Mutating a minibinder against the repressor NrdR

The starting design is a 73-residue minibinder, modelled with two helices resting against the transcriptional repressor NrdR from an Actinomycetes bacterium. All structures and binding outcomes here are computed predictions, and none has been measured.

Target sequence: MHRFTTFERMDEVPLMITKTKGTRESFDRGKLISGVMAAAKGRPIDDDAVNALADSVEEELRLGGGGDVPSTRVGLAVLDRLRELDEVAYMRFASVYKNFDGAQDFQREAALLDKSPVS

Starting binder: NKKKKKIKKILKKIVLLIELMIWFIKNKIAKVLKKGPSPEELKKFIEQIKRIIKQFIKKIKEKLRKLREALQQ

Predicted starting complex, target first:
């Protein structure tokens, strides 16, 4: 049985994340998974779902141009997937990623969920 | 029947607010404790937590008022 993988032919451009203040870091799949797992603690979300979410987010970011990606797009991509998986995990992740200060932030975010076509 | 559905919806929103408040505060406490705060930083942090709790309680009171109204009509 012969299989060819064009591994040497397909160079993946490093996915760089740019913060609002200009700091740059490479996309860290492990960091993303850790953040999602923390938000999903105690929720009916298994490891396979979290890994699939991470793969889907990375794919979206690469298709959207790759190279340099604003950090806000990473968080929004994760939130889009969490919205489909679990509302509580979504709200928890949003509170960390968007640096919520209080209850008004949660109210604002919940209103966005209610006005979605999915609701 | 639709009155009962409305009441359940409001109750679920109240439970969600309580869960989010507790999780949010626990997360902030864990982060502050890792930093090893000074007494002055801890005092400011306690005031921040008090403010956050007040805000959540206000939202919960609004939901409770709506619940009371739904039970009457």
């Amino acid at each position: 049985m012969h299989r060819f993988t064009t591994f040497e032919r397909m160079d993946e451009v490093p996915l760089m994340i740019t913060k609002t203040k200009g700091t740059r870091e490479s996309f860290d799949r492990g960091k993303l998974i850790s953040g999602v797992m923390a938000a999903a603690k105690g929720r009916p979300i298994d490891d396979d779902a979290v890994n699939a979410l991470a793969d889907s987010v990375e794919e979206e970011l690469r298709l959207g141009g790759g190279g340099d990606v604003p950090s806000t797009r990473v968080g929004l991509a994760v939130l889009d997937r969490l919205r489909e998986l679990d509302e509580v995990a979504y709200m928890r992740f949003a509170s960390v990623y968007k640096n919520f200060d209080g209850a008004q932030d949660f109210q604002r975010e919940a209103a966005l969920l209610d006005k979605s076509p999915v609701s | 029947n639709k009155k009962k559905k409305k009441i359940k919806k409001i109750l679920k929103k109240i439970v969600l607010l309580i869960e989010l408040m507790i999780w949010f505060i626990k997360n902030k406490i864990a982060k502050v404790l890792k930093k090893g705060p000074s007494p002055e930083e801890l005092k400011k942090f306690i005031e921040q937590i008090k403010r956050i709790i007040k805000q959540f309680i206000k939202k919960i009171k609004e939901k409770l008022r709506k619940l009371r109204e739904a039970l009457q009509q």

On the binder's first helix, Leu16 lies against target Val88, Leu20 against Met91 and Phe106, and Trp23 against Arg92 and Val96, while Phe24 meets Ser95, Phe100, Asp101 and Phe106. On its second helix, Gln55 hydrogen-bonds to the backbone of target Ala103, Phe56 covers Ala103 and Phe106, and Lys59 both touches and hydrogen-bonds to Gln107. Each mutant is made from the baseline, the best design so far, and compared with it.

1. What happens to binding with leucine in place of the binder's Lys59? Predicted binding increases. Leucine gives up the hydrogen bond to target Gln107 but still lies against that residue and also reaches Ala103. Binder Leu16 gains contact with target Glu87 as well. Nonpolar cover at this spot seems to be worth more than an exposed hydrogen bond, which must compete with water. This mutant becomes the baseline.

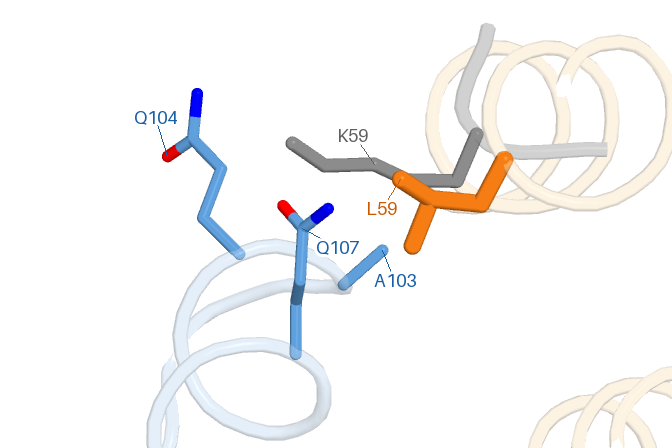
Leucine (orange) in place of Lys59 (gray), with target Ala103, Gln104 and Gln107 in blue. In every panel, a dashed line is a polar contact in that particular model; some don't hold up in repeat predictions, and the text doesn't count them.

2. Would tyrosine in place of the binder's Phe24 compromise its hold? Yes, the predicted hold weakens. In the baseline, phenylalanine sits against target Phe100, Asp101 and Phe106. Tyrosine keeps both aromatic neighbours and hydrogen-bonds to the Phe100 backbone, but loses Asp101. The new bond may not repay the cost of accommodating a hydroxyl here, and Phe24 stays.

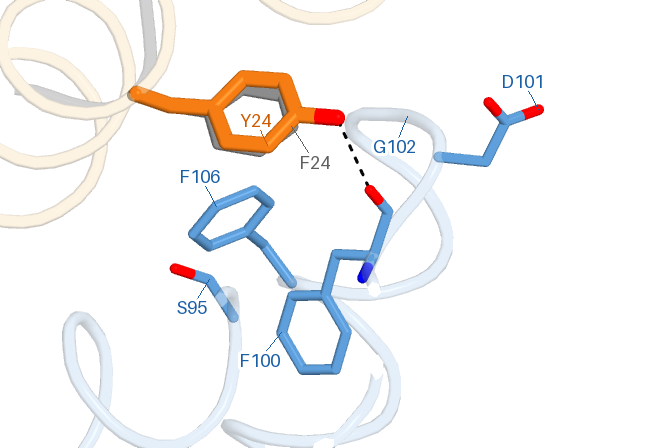
Tyrosine in place of Phe24, with target Ser95, Phe100, Asp101 and Phe106.

3. Is binding tighter, looser or the same with aspartate in place of the binder's Trp23? Much looser, by prediction. Tryptophan spreads across target Arg92 and Val96. Aspartate forms a salt bridge with Arg92 but leaves Val96, while binder Phe24 picks up target Gly102. A charge pair is apparently a poor substitute for a broad ring surface, so Trp23 is kept.

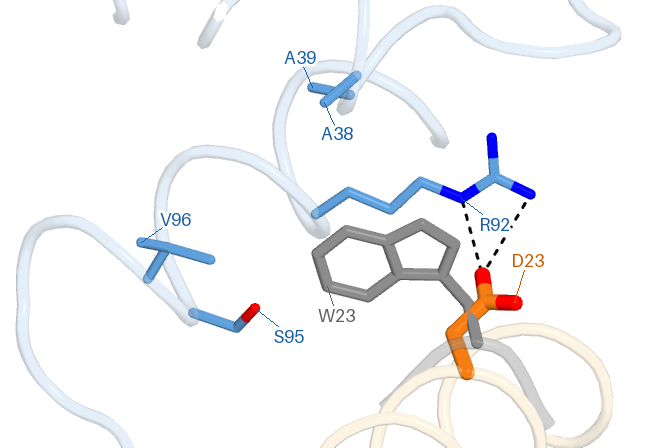
Aspartate in place of Trp23, with target Arg92, Ser95 and Val96.

4. Suppose isoleucine goes in place of the binder's Lys13: how does binding respond? It is predicted to decrease. In the baseline, this first-helix lysine makes a salt bridge with target Asp114. Isoleucine finds no lasting partner, and binder Leu16 loses contact with target Glu87. Removing the charge pair with nothing in return probably explains the drop. Lys13 remains.

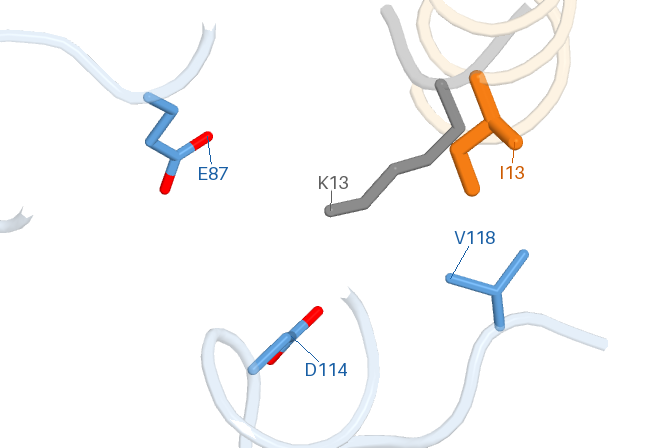
Isoleucine in place of Lys13, with target Glu87, Asp114 and Val118.

5. Is tyrosine in place of the binder's Phe56 likely to loosen its grip? Yes, the modelled grip is far weaker. Phenylalanine rests on target Ala103 and Phe106, whereas the mutant cannot be placed reliably, so its contacts are unknown. This nonpolar patch may have no room for an added hydroxyl. The baseline keeps Phe56.

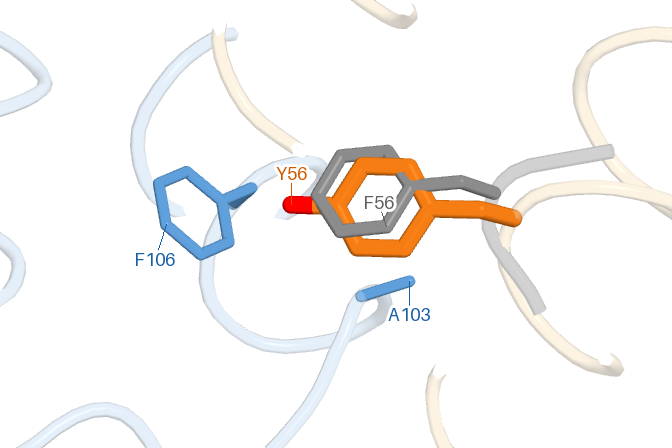
Tyrosine in place of Phe56, with target Ala103 and Phe106.

6. What is the verdict on tyrosine in place of the binder's Asn27: tighter, looser or the same? Tighter, in the prediction. Asparagine, one helical turn beyond Trp23, only grazes target Val96, while tyrosine settles against it. Binder Lys28 also gains a hydrogen bond to the backbone of target Phe100. The larger ring plausibly helps by extending the cover over a hydrophobic side chain. Tyr27 joins Leu59 in the baseline.

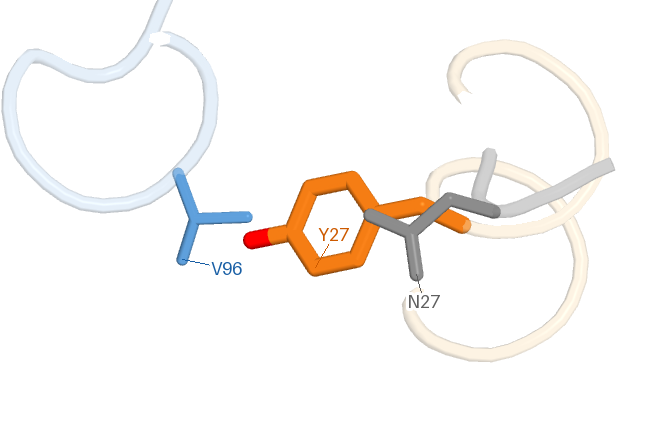
Tyrosine in place of Asn27, with target Val96.

7. What becomes of binding with arginine in place of the binder's Lys5? Predicted binding stays put. Near the start of the first helix, neither side chain makes lasting contact with the target, and the positive charge is preserved. The mutation is not kept.

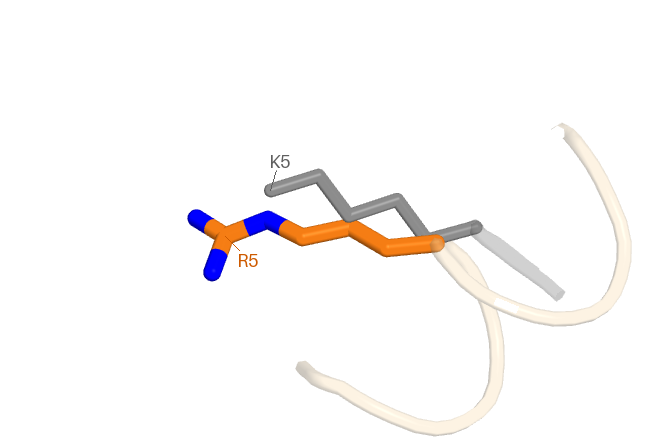
Arginine in place of Lys5, with no target residue near enough to draw.

8. Would methionine in place of the binder's Lys12 weaken its hold? Probably not, as the computed hold is about the same. Unlike the lysine next door at position 13, Lys12 has no steady target partner, and methionine finds none either. The baseline is unchanged.

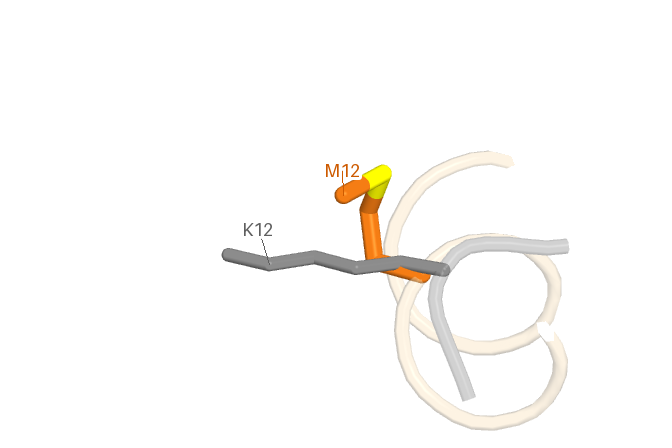
Methionine in place of Lys12, with no target residue close enough to show.

9. Does asparagine in place of the binder's Leu20 make binding tighter, looser or no different? Looser, the prediction says. Leucine spans target Met91 and Phe106, but asparagine retains only Phe106. Although similar in size, its polar amide is presumably a worse match for two hydrophobic neighbours. Leu20 stays.

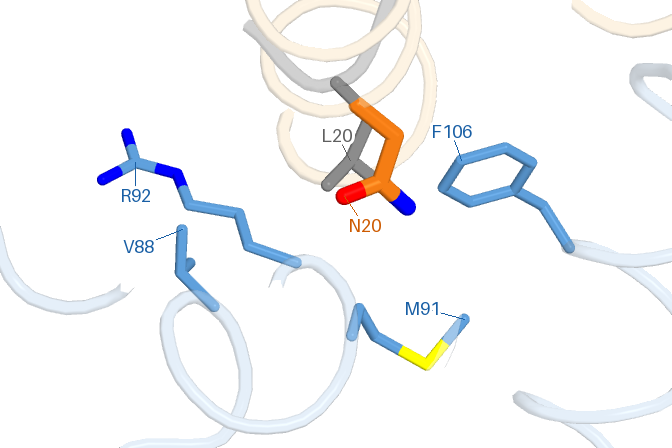
Asparagine in place of Leu20, with target Met91 and Phe106.

10. With leucine in place of the binder's Lys63, what happens to binding? It is expected to stay about the same. This is the substitution made at position 59, one turn further along the second helix, but here neither residue engages the target steadily. A hydrophobic side chain seems to need a surface to cover, and Lys63 remains.

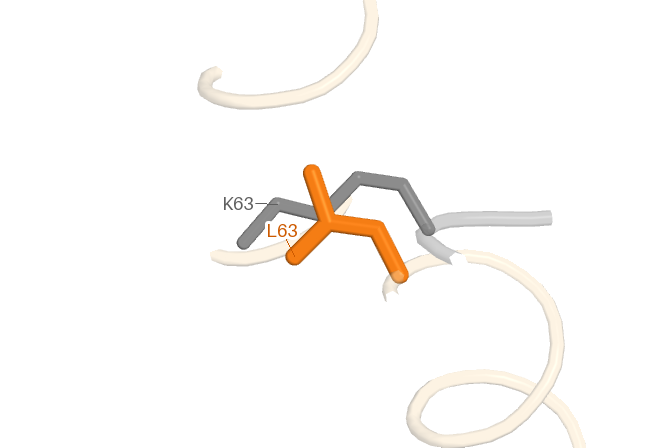
Leucine in place of Lys63, with no target residue within drawing range.

11. Might glutamate in place of the binder's Gln55 compromise its hold? That is unlikely, since the predicted hold hardly changes. Both residues hydrogen-bond to the backbone of target Ala103. They have nearly the same shape and each offers an accepting oxygen, which may matter more here than charge. Gln55 is retained.

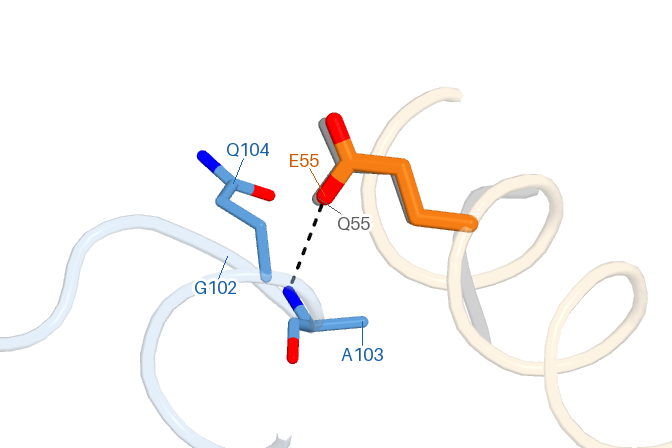
Glutamate in place of Gln55, with target Gly102, Ala103 and Gln104.

12. Tighter, looser or the same with tryptophan in place of the binder's Phe56? Much looser, as modelled. Tryptophan still meets target Ala103 and Phe106, but binder Arg51 loses the salt bridge it makes with target Asp101 in the baseline. The bigger ring may push the second helix out of position. Together with the tyrosine mutant, this suggests little room for anything larger than Phe56, which stays.

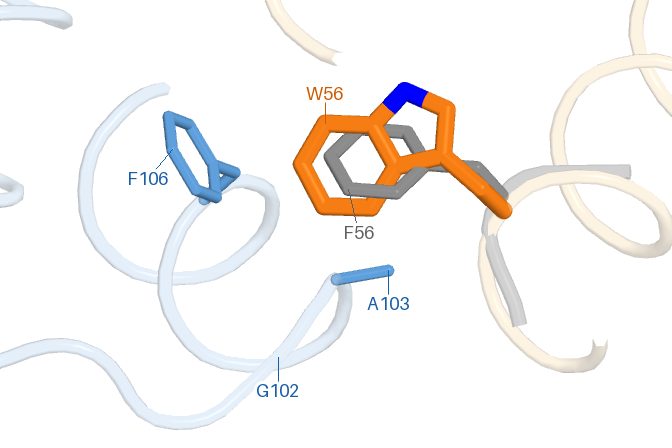
Tryptophan in place of Phe56, with target Gly102, Ala103 and Phe106.

13. How does binding respond to tyrosine in place of the binder's Gln48? Predicted binding holds roughly steady. On the second helix, glutamine just brushes target Asp101, while tyrosine lies against it and hydrogen-bonds to its backbone. The contacts do not explain why these additions bring no clear gain. The mutation is left out.

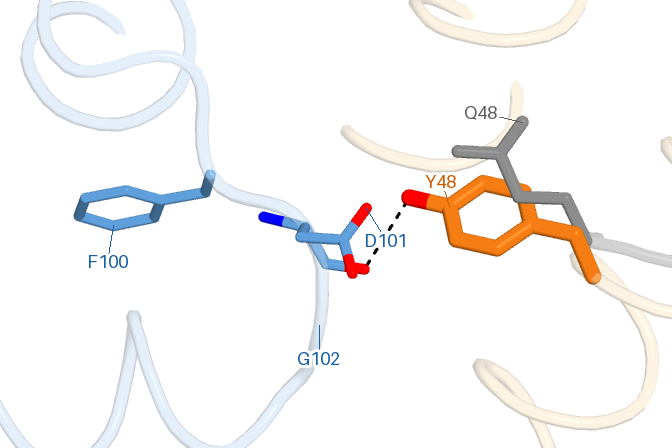
Tyrosine in place of Gln48, with target Phe100, Asp101 and Gly102.

14. Would histidine in place of the binder's Ile52 undermine its grip? Yes, the computed grip weakens greatly. Isoleucine only skims Asp101 and Gly102 in the target's loop. Histidine hydrogen-bonds to the Asp101 backbone, but binder Phe24 loses contact with target Ser95, and the Arg51 salt bridge to Asp101 disappears. A polar ring here may disturb how both helices meet the target. Ile52 is kept.

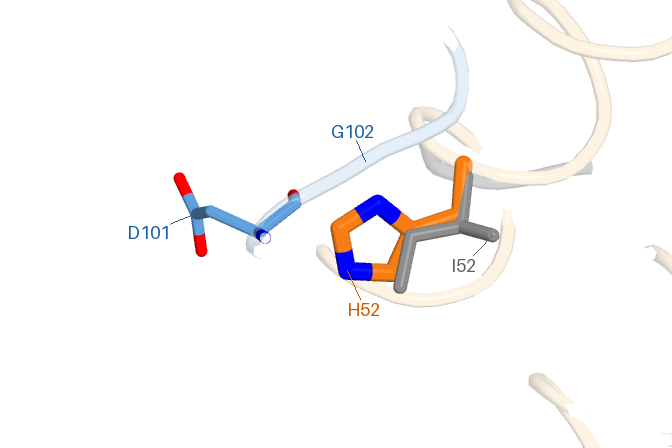
Histidine in place of Ile52, with target Asp101 and Gly102.

15. Is binding tighter, looser or unchanged with glutamine in place of the binder's Trp23? It is predicted to be far looser. The ring that covers target Arg92 and Val96 is gone, and the mutant has no dependable modelled position on the target. A neutral polar residue thus suffers as aspartate does, pointing to lost ring surface as the shared cause. Trp23 remains.

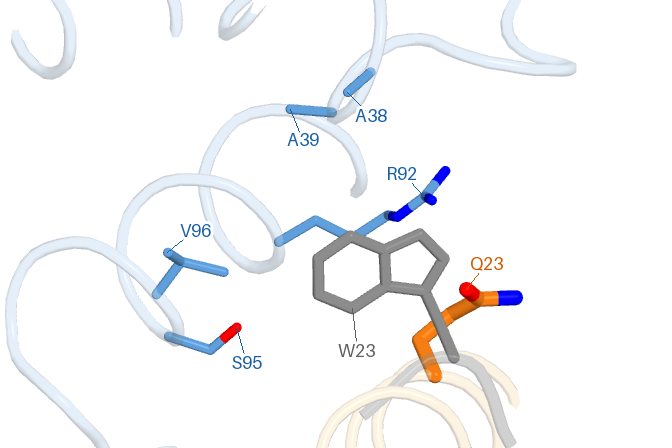
Glutamine in place of Trp23, with target Arg92, Ser95 and Val96.

16. What happens to binding with tyrosine in place of the binder's Gln55? Predicted binding decreases sharply. Glutamine hydrogen-bonds to the backbone of target Ala103, but with tyrosine the complex is too uncertain for contacts to be read. Since glutamate is tolerated, the likely difficulty is a bulky ring where a slender polar side chain fits. Gln55 stays.

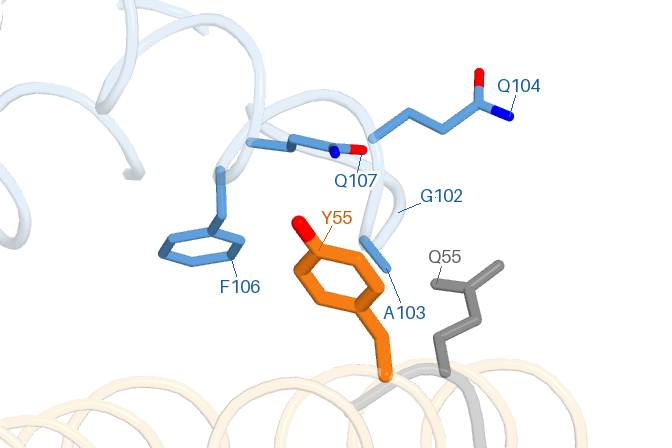
Tyrosine in place of Gln55, with target Ala103, Gln104, Phe106 and Gln107.

The best design carries leucine in place of Lys59 and tyrosine in place of Asn27. Its interface is modelled with confidence, and it is predicted to bind far better than the starting design.

Final binder: NKKKKKIKKILKKIVLLIELMIWFIKYKIAKVLKKGPSPEELKKFIEQIKRIIKQFIKLIKEKLRKLREALQQ

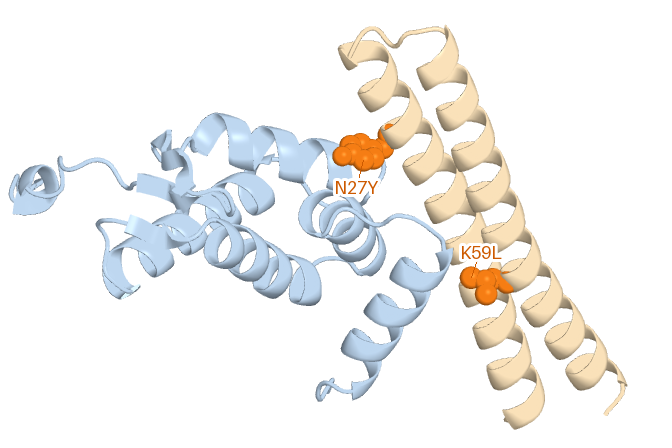
The whole final complex, with the target pale blue, the binder pale orange and the side chains that differ from the start as orange spheres.

Against this target, the predictions favor a hydrophobic and aromatic core: binder Leu20 on target Met91 and Phe106, Trp23 on Arg92 and Val96, Phe24 on Phe100 and Phe106, and Phe56 on Ala103 and Phe106. They reward extending that core with tyrosine at binder position 27, over Val96, and leucine at 59, over Ala103 and Gln107.

Around the core, they favor glutamine or glutamate at binder position 55 for the Ala103 backbone, isoleucine at 52, and lysine at 13, which can pair with target Asp114. The final model also links binder Arg51 to target Asp101 and binder Lys28 to the Phe100 backbone, though neither binder residue is mutated directly. The substitutions tried at 5, 12, 48 and 63 make little predicted difference.

The predictions argue against small polar residues at 20 and 23, tyrosine at 24 or 55, histidine at 52, and rings larger than phenylalanine at 56. A new hydrogen bond or salt bridge is not expected to help here when it comes at the expense of existing packing.